Nanobody variants against a CENP-V/GFA domain-containing protein

The target was a CENP-V/GFA domain-containing protein from Pseudomonadota.

Target sequence, possibly a single domain: MLYQGSCHCGAIAFEAEADAPITEVTSCNCSICRRKGSLLWFVPRAKLTLKTPESAMSTYTFRTHKIEHKFCATCGVSPLAFATAPDGTPMAAVNVRCLPDVELNGLKVNEFDGKSL

Starting nanobody, numbered sequentially rather than by an antibody scheme: QVQLQESGGGLVQPGGSLRLSCAASGFTFKNYIFSWVRQAPEKGLEWVSTILVVASTIYYKDSVKGRFTVSRDNAKNTLYLQMNSLKPEDAAQYYCAREEDWFSSPDEEDYDLRGQGTQVTVSS

All structures and binding effects described here were computed, and none was measured.

1. W102→S/S104→Y was predicted to destabilize the complex severely. In the starting design, W102 of the binder's CDR3 lay against a largely nonpolar patch formed by target C28, C33, L40, F42, I67, A81, A93 and F112, while binder S104 only grazed target A85 and P86. The variant could not be placed reliably on the target. Losing the large indole ring was the likely cause, although the new tyrosine may have contributed. The starting design remained the incumbent.

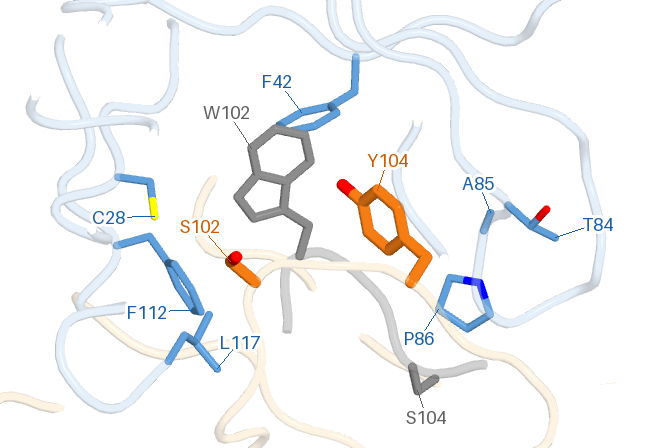
W102→S/S104→Y near target C28, F42, P86 and F112, with old side chains in gray, new ones in orange and target residues in blue. In every panel, a dashed line is a polar contact in that particular model; the text follows the consensus of the predictions, so the two can differ.

2. L52→V/V53→I/S104→G seemed to matter little for predicted binding. In CDR2, the shorter V52 no longer reached target F42, and I53 kept target N110 and F112 but lost T26. In CDR3, G104 only brushed target P86. Binder Y59 also lost target M91, and binder F103 lost target T84. These contacts were apparently dispensable, or their loss was offset, and the incumbent was retained.

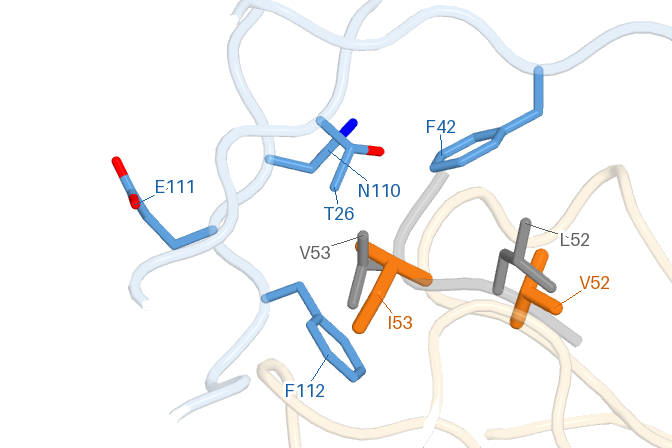
L52→V/V53→I beside target T26, F42, N110 and F112.

3. With D101→G/S104→G in place, the modelled binder plausibly bound better. These CDR3 positions flank the binder's aromatic pair, W102 and F103. D101 had rested on target L117, whereas G101 only skimmed target F112 and L117, and position 104 stayed marginal. Binder F103 lost target T84 and P86, so the contacts did not explain the gain. Glycine allows backbone angles that other residues resist, which may have eased the loop's fit. This variant became the incumbent.

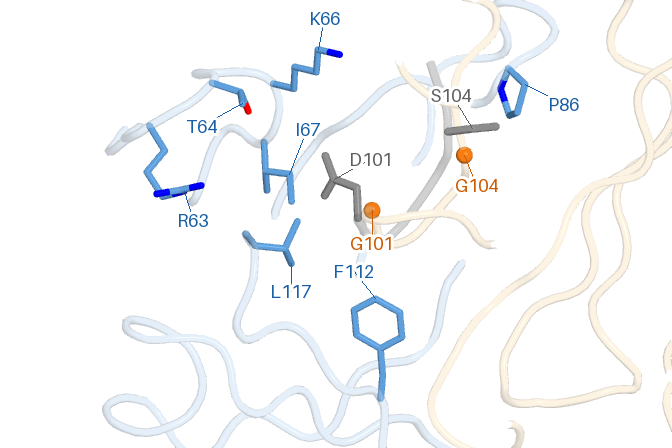
D101→G/S104→G with target R63, K66, P86, F112 and L117.

4. The Y32→H/E99→A variant's predicted grip on the target was tighter than before. In CDR1, H32 still lay against target D113 but lacked the hydrogen bond that tyrosine had made to it. CDR3 position 99 had no lasting target contact as either residue. No new contact accounted for the improvement, though removing a charge near the base of CDR3 may have helped indirectly. Both replacements were carried forward.

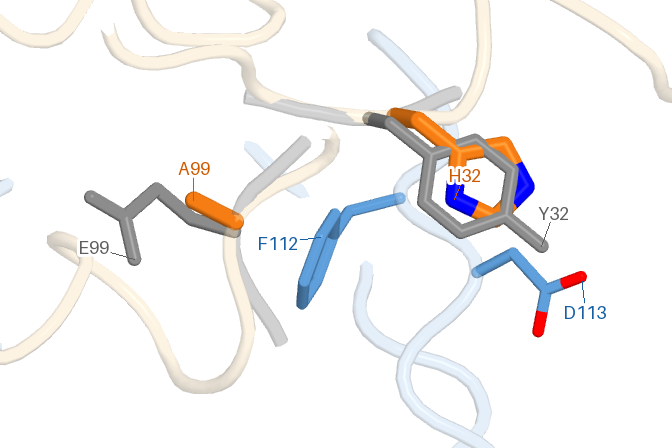
Y32→H/E99→A with target F112 and D113.

5. For T50→G/Y59→K, binding was expected to be weaker than the incumbent's. In CDR2, G50 gave up threonine's faint contact with target P86, and K59 exchanged tyrosine's packing against target M91 for a salt bridge to target D87. Among other shifts, binder E100 paired with target R63, while binder V53 and V54 lost target N110 and E24, respectively. Exposed ion pairs compete with water and may have been poor compensation for the lost packing. The incumbent stayed.

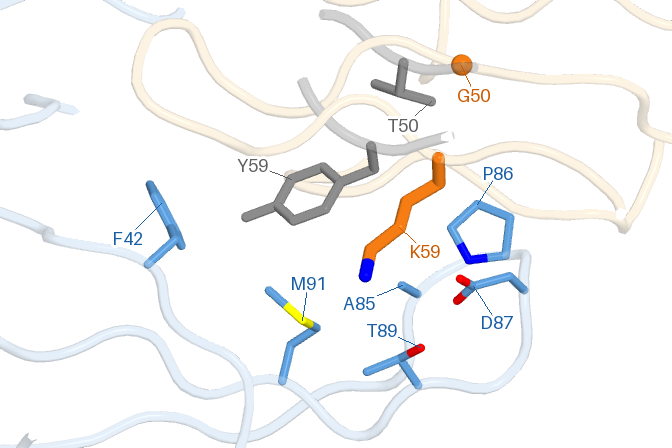
T50→G/Y59→K near target P86, D87 and M91.

6. Per the model, binding after V53→Y/Y111→V moved sharply downward. In CDR2, Y53 kept valine's contacts with target T26, N110 and F112 and added a hydrogen bond to T26. However, binder V54 came away from target E24 and N110, and binder Y59 from target M91, suggesting that the ring displaced the loop. Binder position 111, in CDR3, made no steady contact before or after, but could have mattered for loop support. Neither replacement was kept.

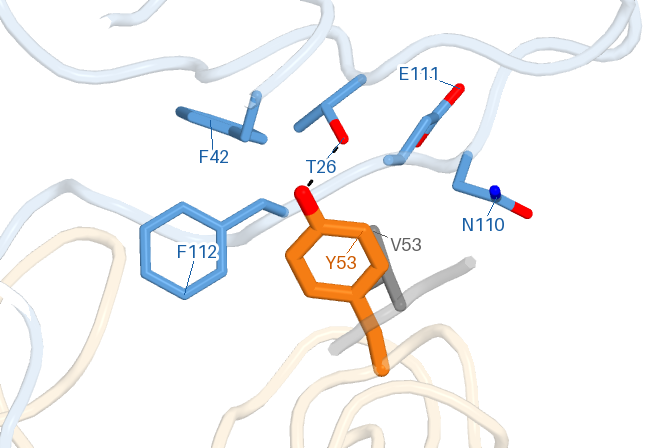
V53→Y among target T26, F42, N110 and F112.

7. The computed outcome of L52→I/F103→Y/P106→M was a less stable complex. Binder I52 met target F42 as leucine had, and binder Y103 kept target F42, A83, A85 and M91 while adding P86. In CDR3, M106 lost proline's contact with target P86. A hydroxyl in nonpolar surroundings or a less constrained loop could have been costly, but the contacts changed too little to settle the cause. The incumbent was unchanged.

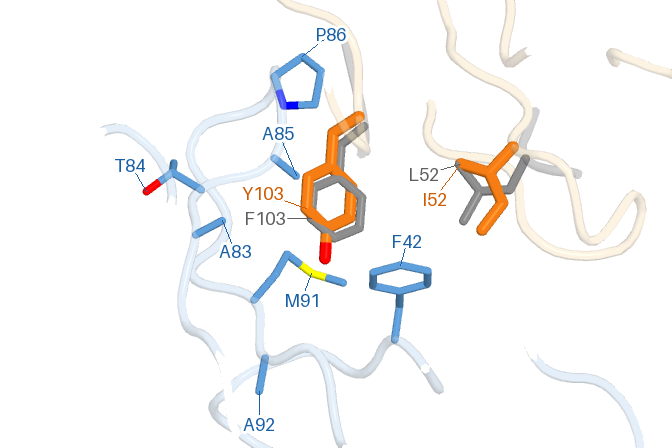
L52→I/F103→Y with target F42, A83, A85, P86 and M91.

8. L52→N/D107→E/Y111→F seemed to hurt predicted binding. Binder N52 traded leucine's nonpolar contact with target F42 for a hydrogen bond to target T26. In CDR3, E107 just reached target K66, and position 111 remained out of contact. Binder V53 gained target E111, while binder W102 lost target H69. The new hydrogen bond may not have repaid the cost of taking an amide out of water, though that replacement was not tested alone. The variant was dropped.

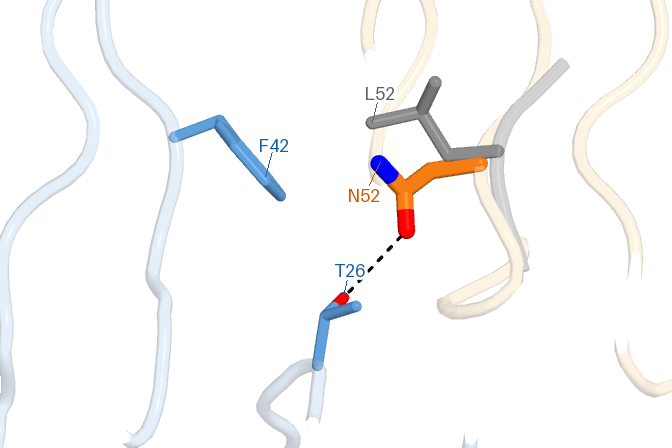
L52→N beside target T26 and F42.

9. With I33→V/T57→L in place, the binder was predicted to bind better. In CDR1, V33 preserved isoleucine's contact with target F112. In CDR2, T57 had made no consistent contact, but L57 reached target F42. Binder W102 also gained target C28, while binder Y59 lost target M91. Leucine against an aromatic ring plausibly extended the hydrophobic interface, although the smaller residue at 33 may have helped too. The pair joined the incumbent.

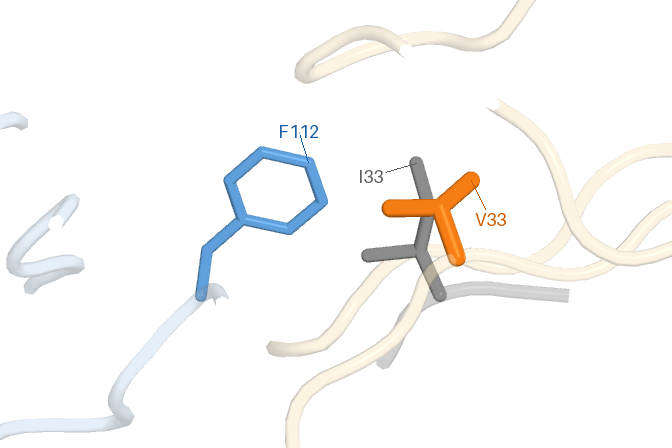
I33→V next to target F112.

10. The F103→S/P106→Y variant's modelled grip was far looser than before. Binder F103 had covered target F42, A83, A85, P86 and M91, whereas serine merely grazed target I67, A83 and T84. Binder Y106 met target P86 as proline had, and binder W102 lost target H69 and A81. Removing the phenyl ring probably uncovered nonpolar surface and left the adjacent tryptophan less well seated. The incumbent stood.

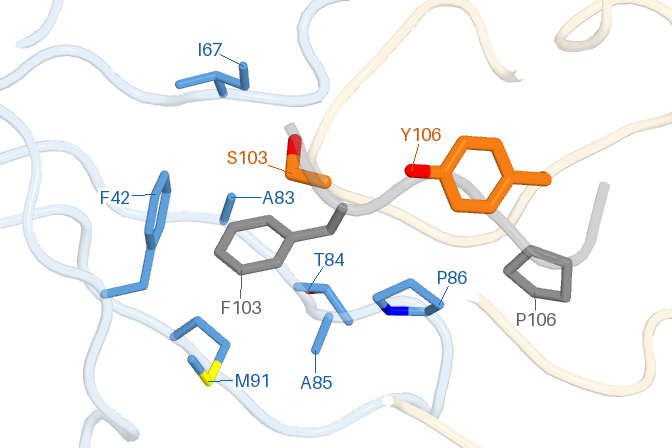
F103→S/P106→Y with target F42, I67, A83, P86 and M91.

11. For T50→M/V53→Y/F103→Y, expected binding was much weaker than the incumbent's. Binder M50 kept target P86, and binder Y53 again added a hydrogen bond to target T26. This time binder Y103 left target F42, A85, P86 and M91 for K66 and I67, retaining only A83. Binder W102 shifted too, from target C28, L40 and I67 toward A83, M91 and A92. The combined bulk apparently pushed both CDR3 aromatics out of position, and the variant was set aside.

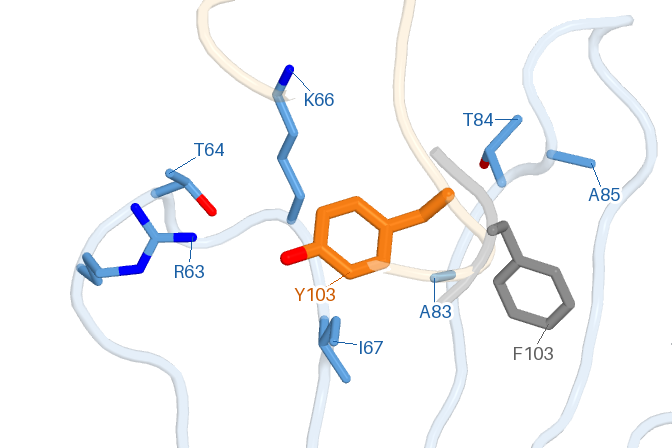
F103→Y near target K66, I67, A83 and A85.

12. Per the model, T50→Y/D112→M moved binding downward. Binder Y50 lay against target P86 as threonine had, gaining no new partner for its size. In CDR3, M112 lost aspartate's glancing contact with target L117, while binder N31 gained target F112 and D113. These modest changes offered no clear explanation for the decline, and the incumbent was kept.

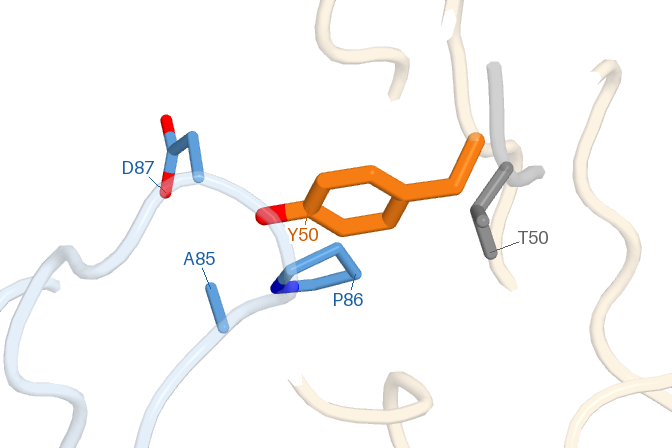
T50→Y beside target A85, P86 and D87.

13. R98→Y/E100→A was computed to destabilize the complex greatly. In CDR3, Y98 reached target L117, where arginine had made no lasting contact. A100 lost glutamate's salt bridge to target R63 and most of its contact with target L117. Binder L52 and Y59 gained target F42 and M91, respectively, but binder T50 and Y59 lost target P86, and binder W102 lost target C28. The missing ion pair, a disturbed loop base, or both could have been responsible. The incumbent remained.

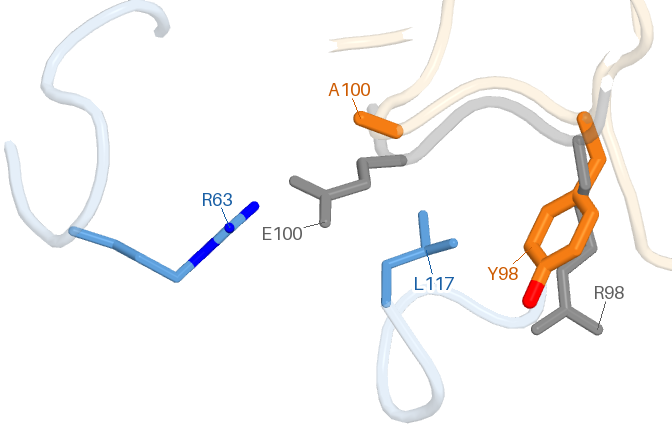
R98→Y/E100→A with target R63 and L117.

14. W102→Y/F103→S seemed to hurt predicted binding badly. Binder Y102 retained target C28, L40, F42, I67 and F112 but, unlike tryptophan, missed H69, A81 and A93. Binder S103 lost target F42 and M91 and only skimmed the target's A83 to P86 stretch. Shrinking both side chains probably left the hydrophobic patch underfilled, and a new contact between binder D110 and target K66 did not compensate. Neither replacement was adopted.

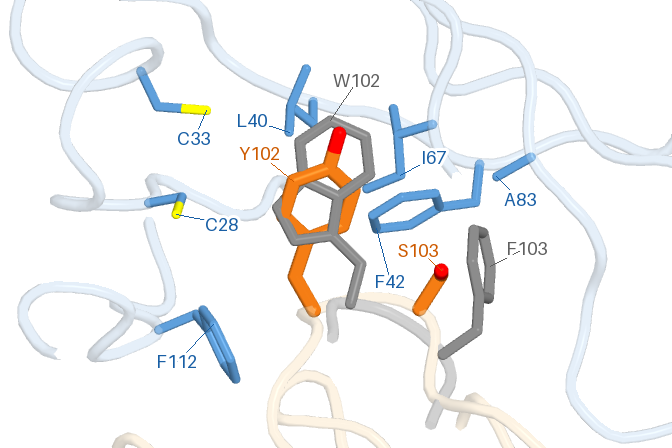
W102→Y/F103→S among target C28, L40, F42, I67 and F112.

15. With N31→S/S105→G/P106→S in place, the modelled binder plausibly bound better. In CDR1, S31 kept the backbone-to-backbone hydrogen bond with target D113, replaced packing against target E111 with a hydrogen bond to its backbone, and settled against target F112 and D113. Binder H32 gained target L117. In CDR3, G105 lost a hydrogen bond and D107 a salt bridge, both to target K66, and S106 only brushed target P86. Binder V53 and F103 lost target T26 and A85, respectively. A closer CDR1 fit may have outweighed these losses, though the CDR3 replacements could also have helped. The variant became the incumbent.

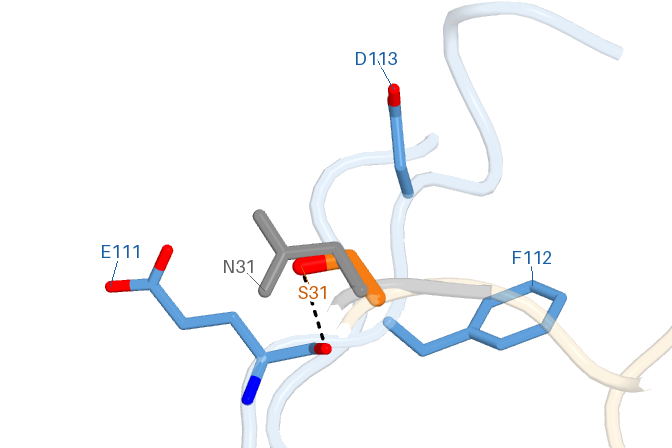
N31→S alongside target E111, F112 and D113.

16. The V53→W/A99→F variant's predicted grip was much looser than before. Binder W53 kept target F112, gained T26 and F42, and hydrogen-bonded to T26, but left N110. Binder F99 lost alanine's light touch on target L117. Despite some gains by binder E100 and F103, binder H32, L57 and W102 lost target L117, F42 and C28, respectively. As with tyrosine at 53, added bulk seemed to disrupt other contacts, although F99 may have shared the blame. The incumbent was retained.

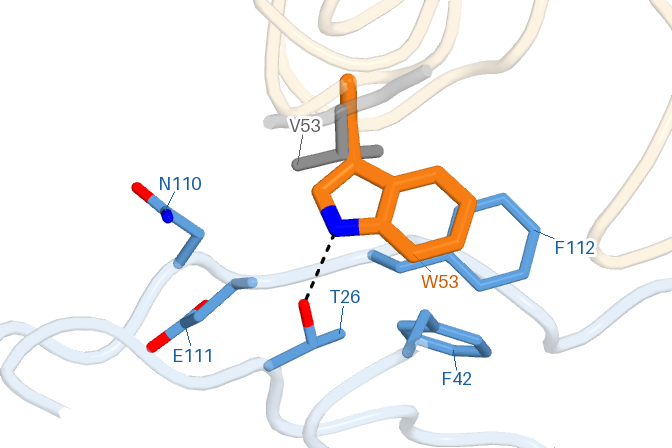
V53→W among target T26, F42, N110 and F112.

The best design overall was variant 15, predicted to bind far better than the start and modelled with a confident interface. It carried N31→S/Y32→H/I33→V/T57→L/E99→A/D101→G/S104→G/S105→G/P106→S.

Final sequence: QVQLQESGGGLVQPGGSLRLSCAASGFTFKSHVFSWVRQAPEKGLEWVSTILVVASLIYYKDSVKGRFTVSRDNAKNTLYLQMNSLKPEDAAQYYCARAEGWFGGSDEEDYDLRGQGTQVTVSS

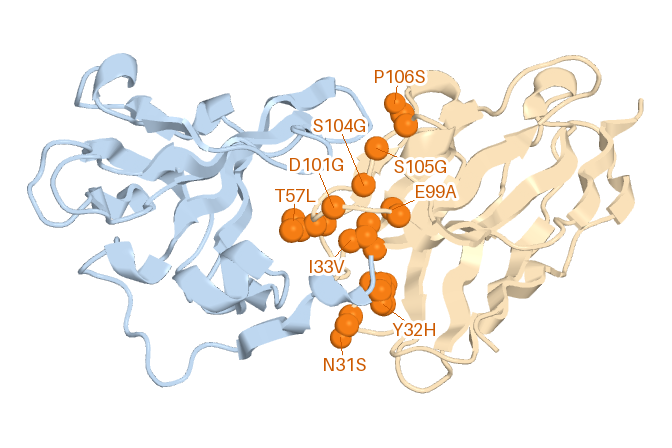
The final complex, with the target in pale blue, the binder in pale orange and side chains that differ from the start as orange spheres.

The predictions favored a binder built around large hydrophobic rings in CDR3: W102 on the target patch around C28, L40, F42, I67 and F112, and F103 against target F42, A83 and M91. Small residues at binder positions 101 and 104 to 106 suited this pair. In CDR1, they favored compact side chains, with S31 hydrogen-bonding to the target backbone at E111 and D113, H32 against target D113 and L117, and V33 on target F112.

In CDR2, the favored design placed aliphatic V53 on target N110 and F112, V54 on target E24 and L57 on target F42. Binder T50, Y59 and framework W47 surrounded target P86. Acidic CDR3 residues completed the interface, with E100 pairing with target R63, and E109 and D110 with target K66.

The predictions disfavored variants that shrank binder W102, put serine or tyrosine at 103, placed an aromatic ring at 53, replaced T50, or removed R98 and E100 together. A new hydrogen bond or salt bridge was no guarantee of better predicted binding, particularly when nearby packing suffered. Because every variant combined replacements, these preferences for individual positions remain inferences.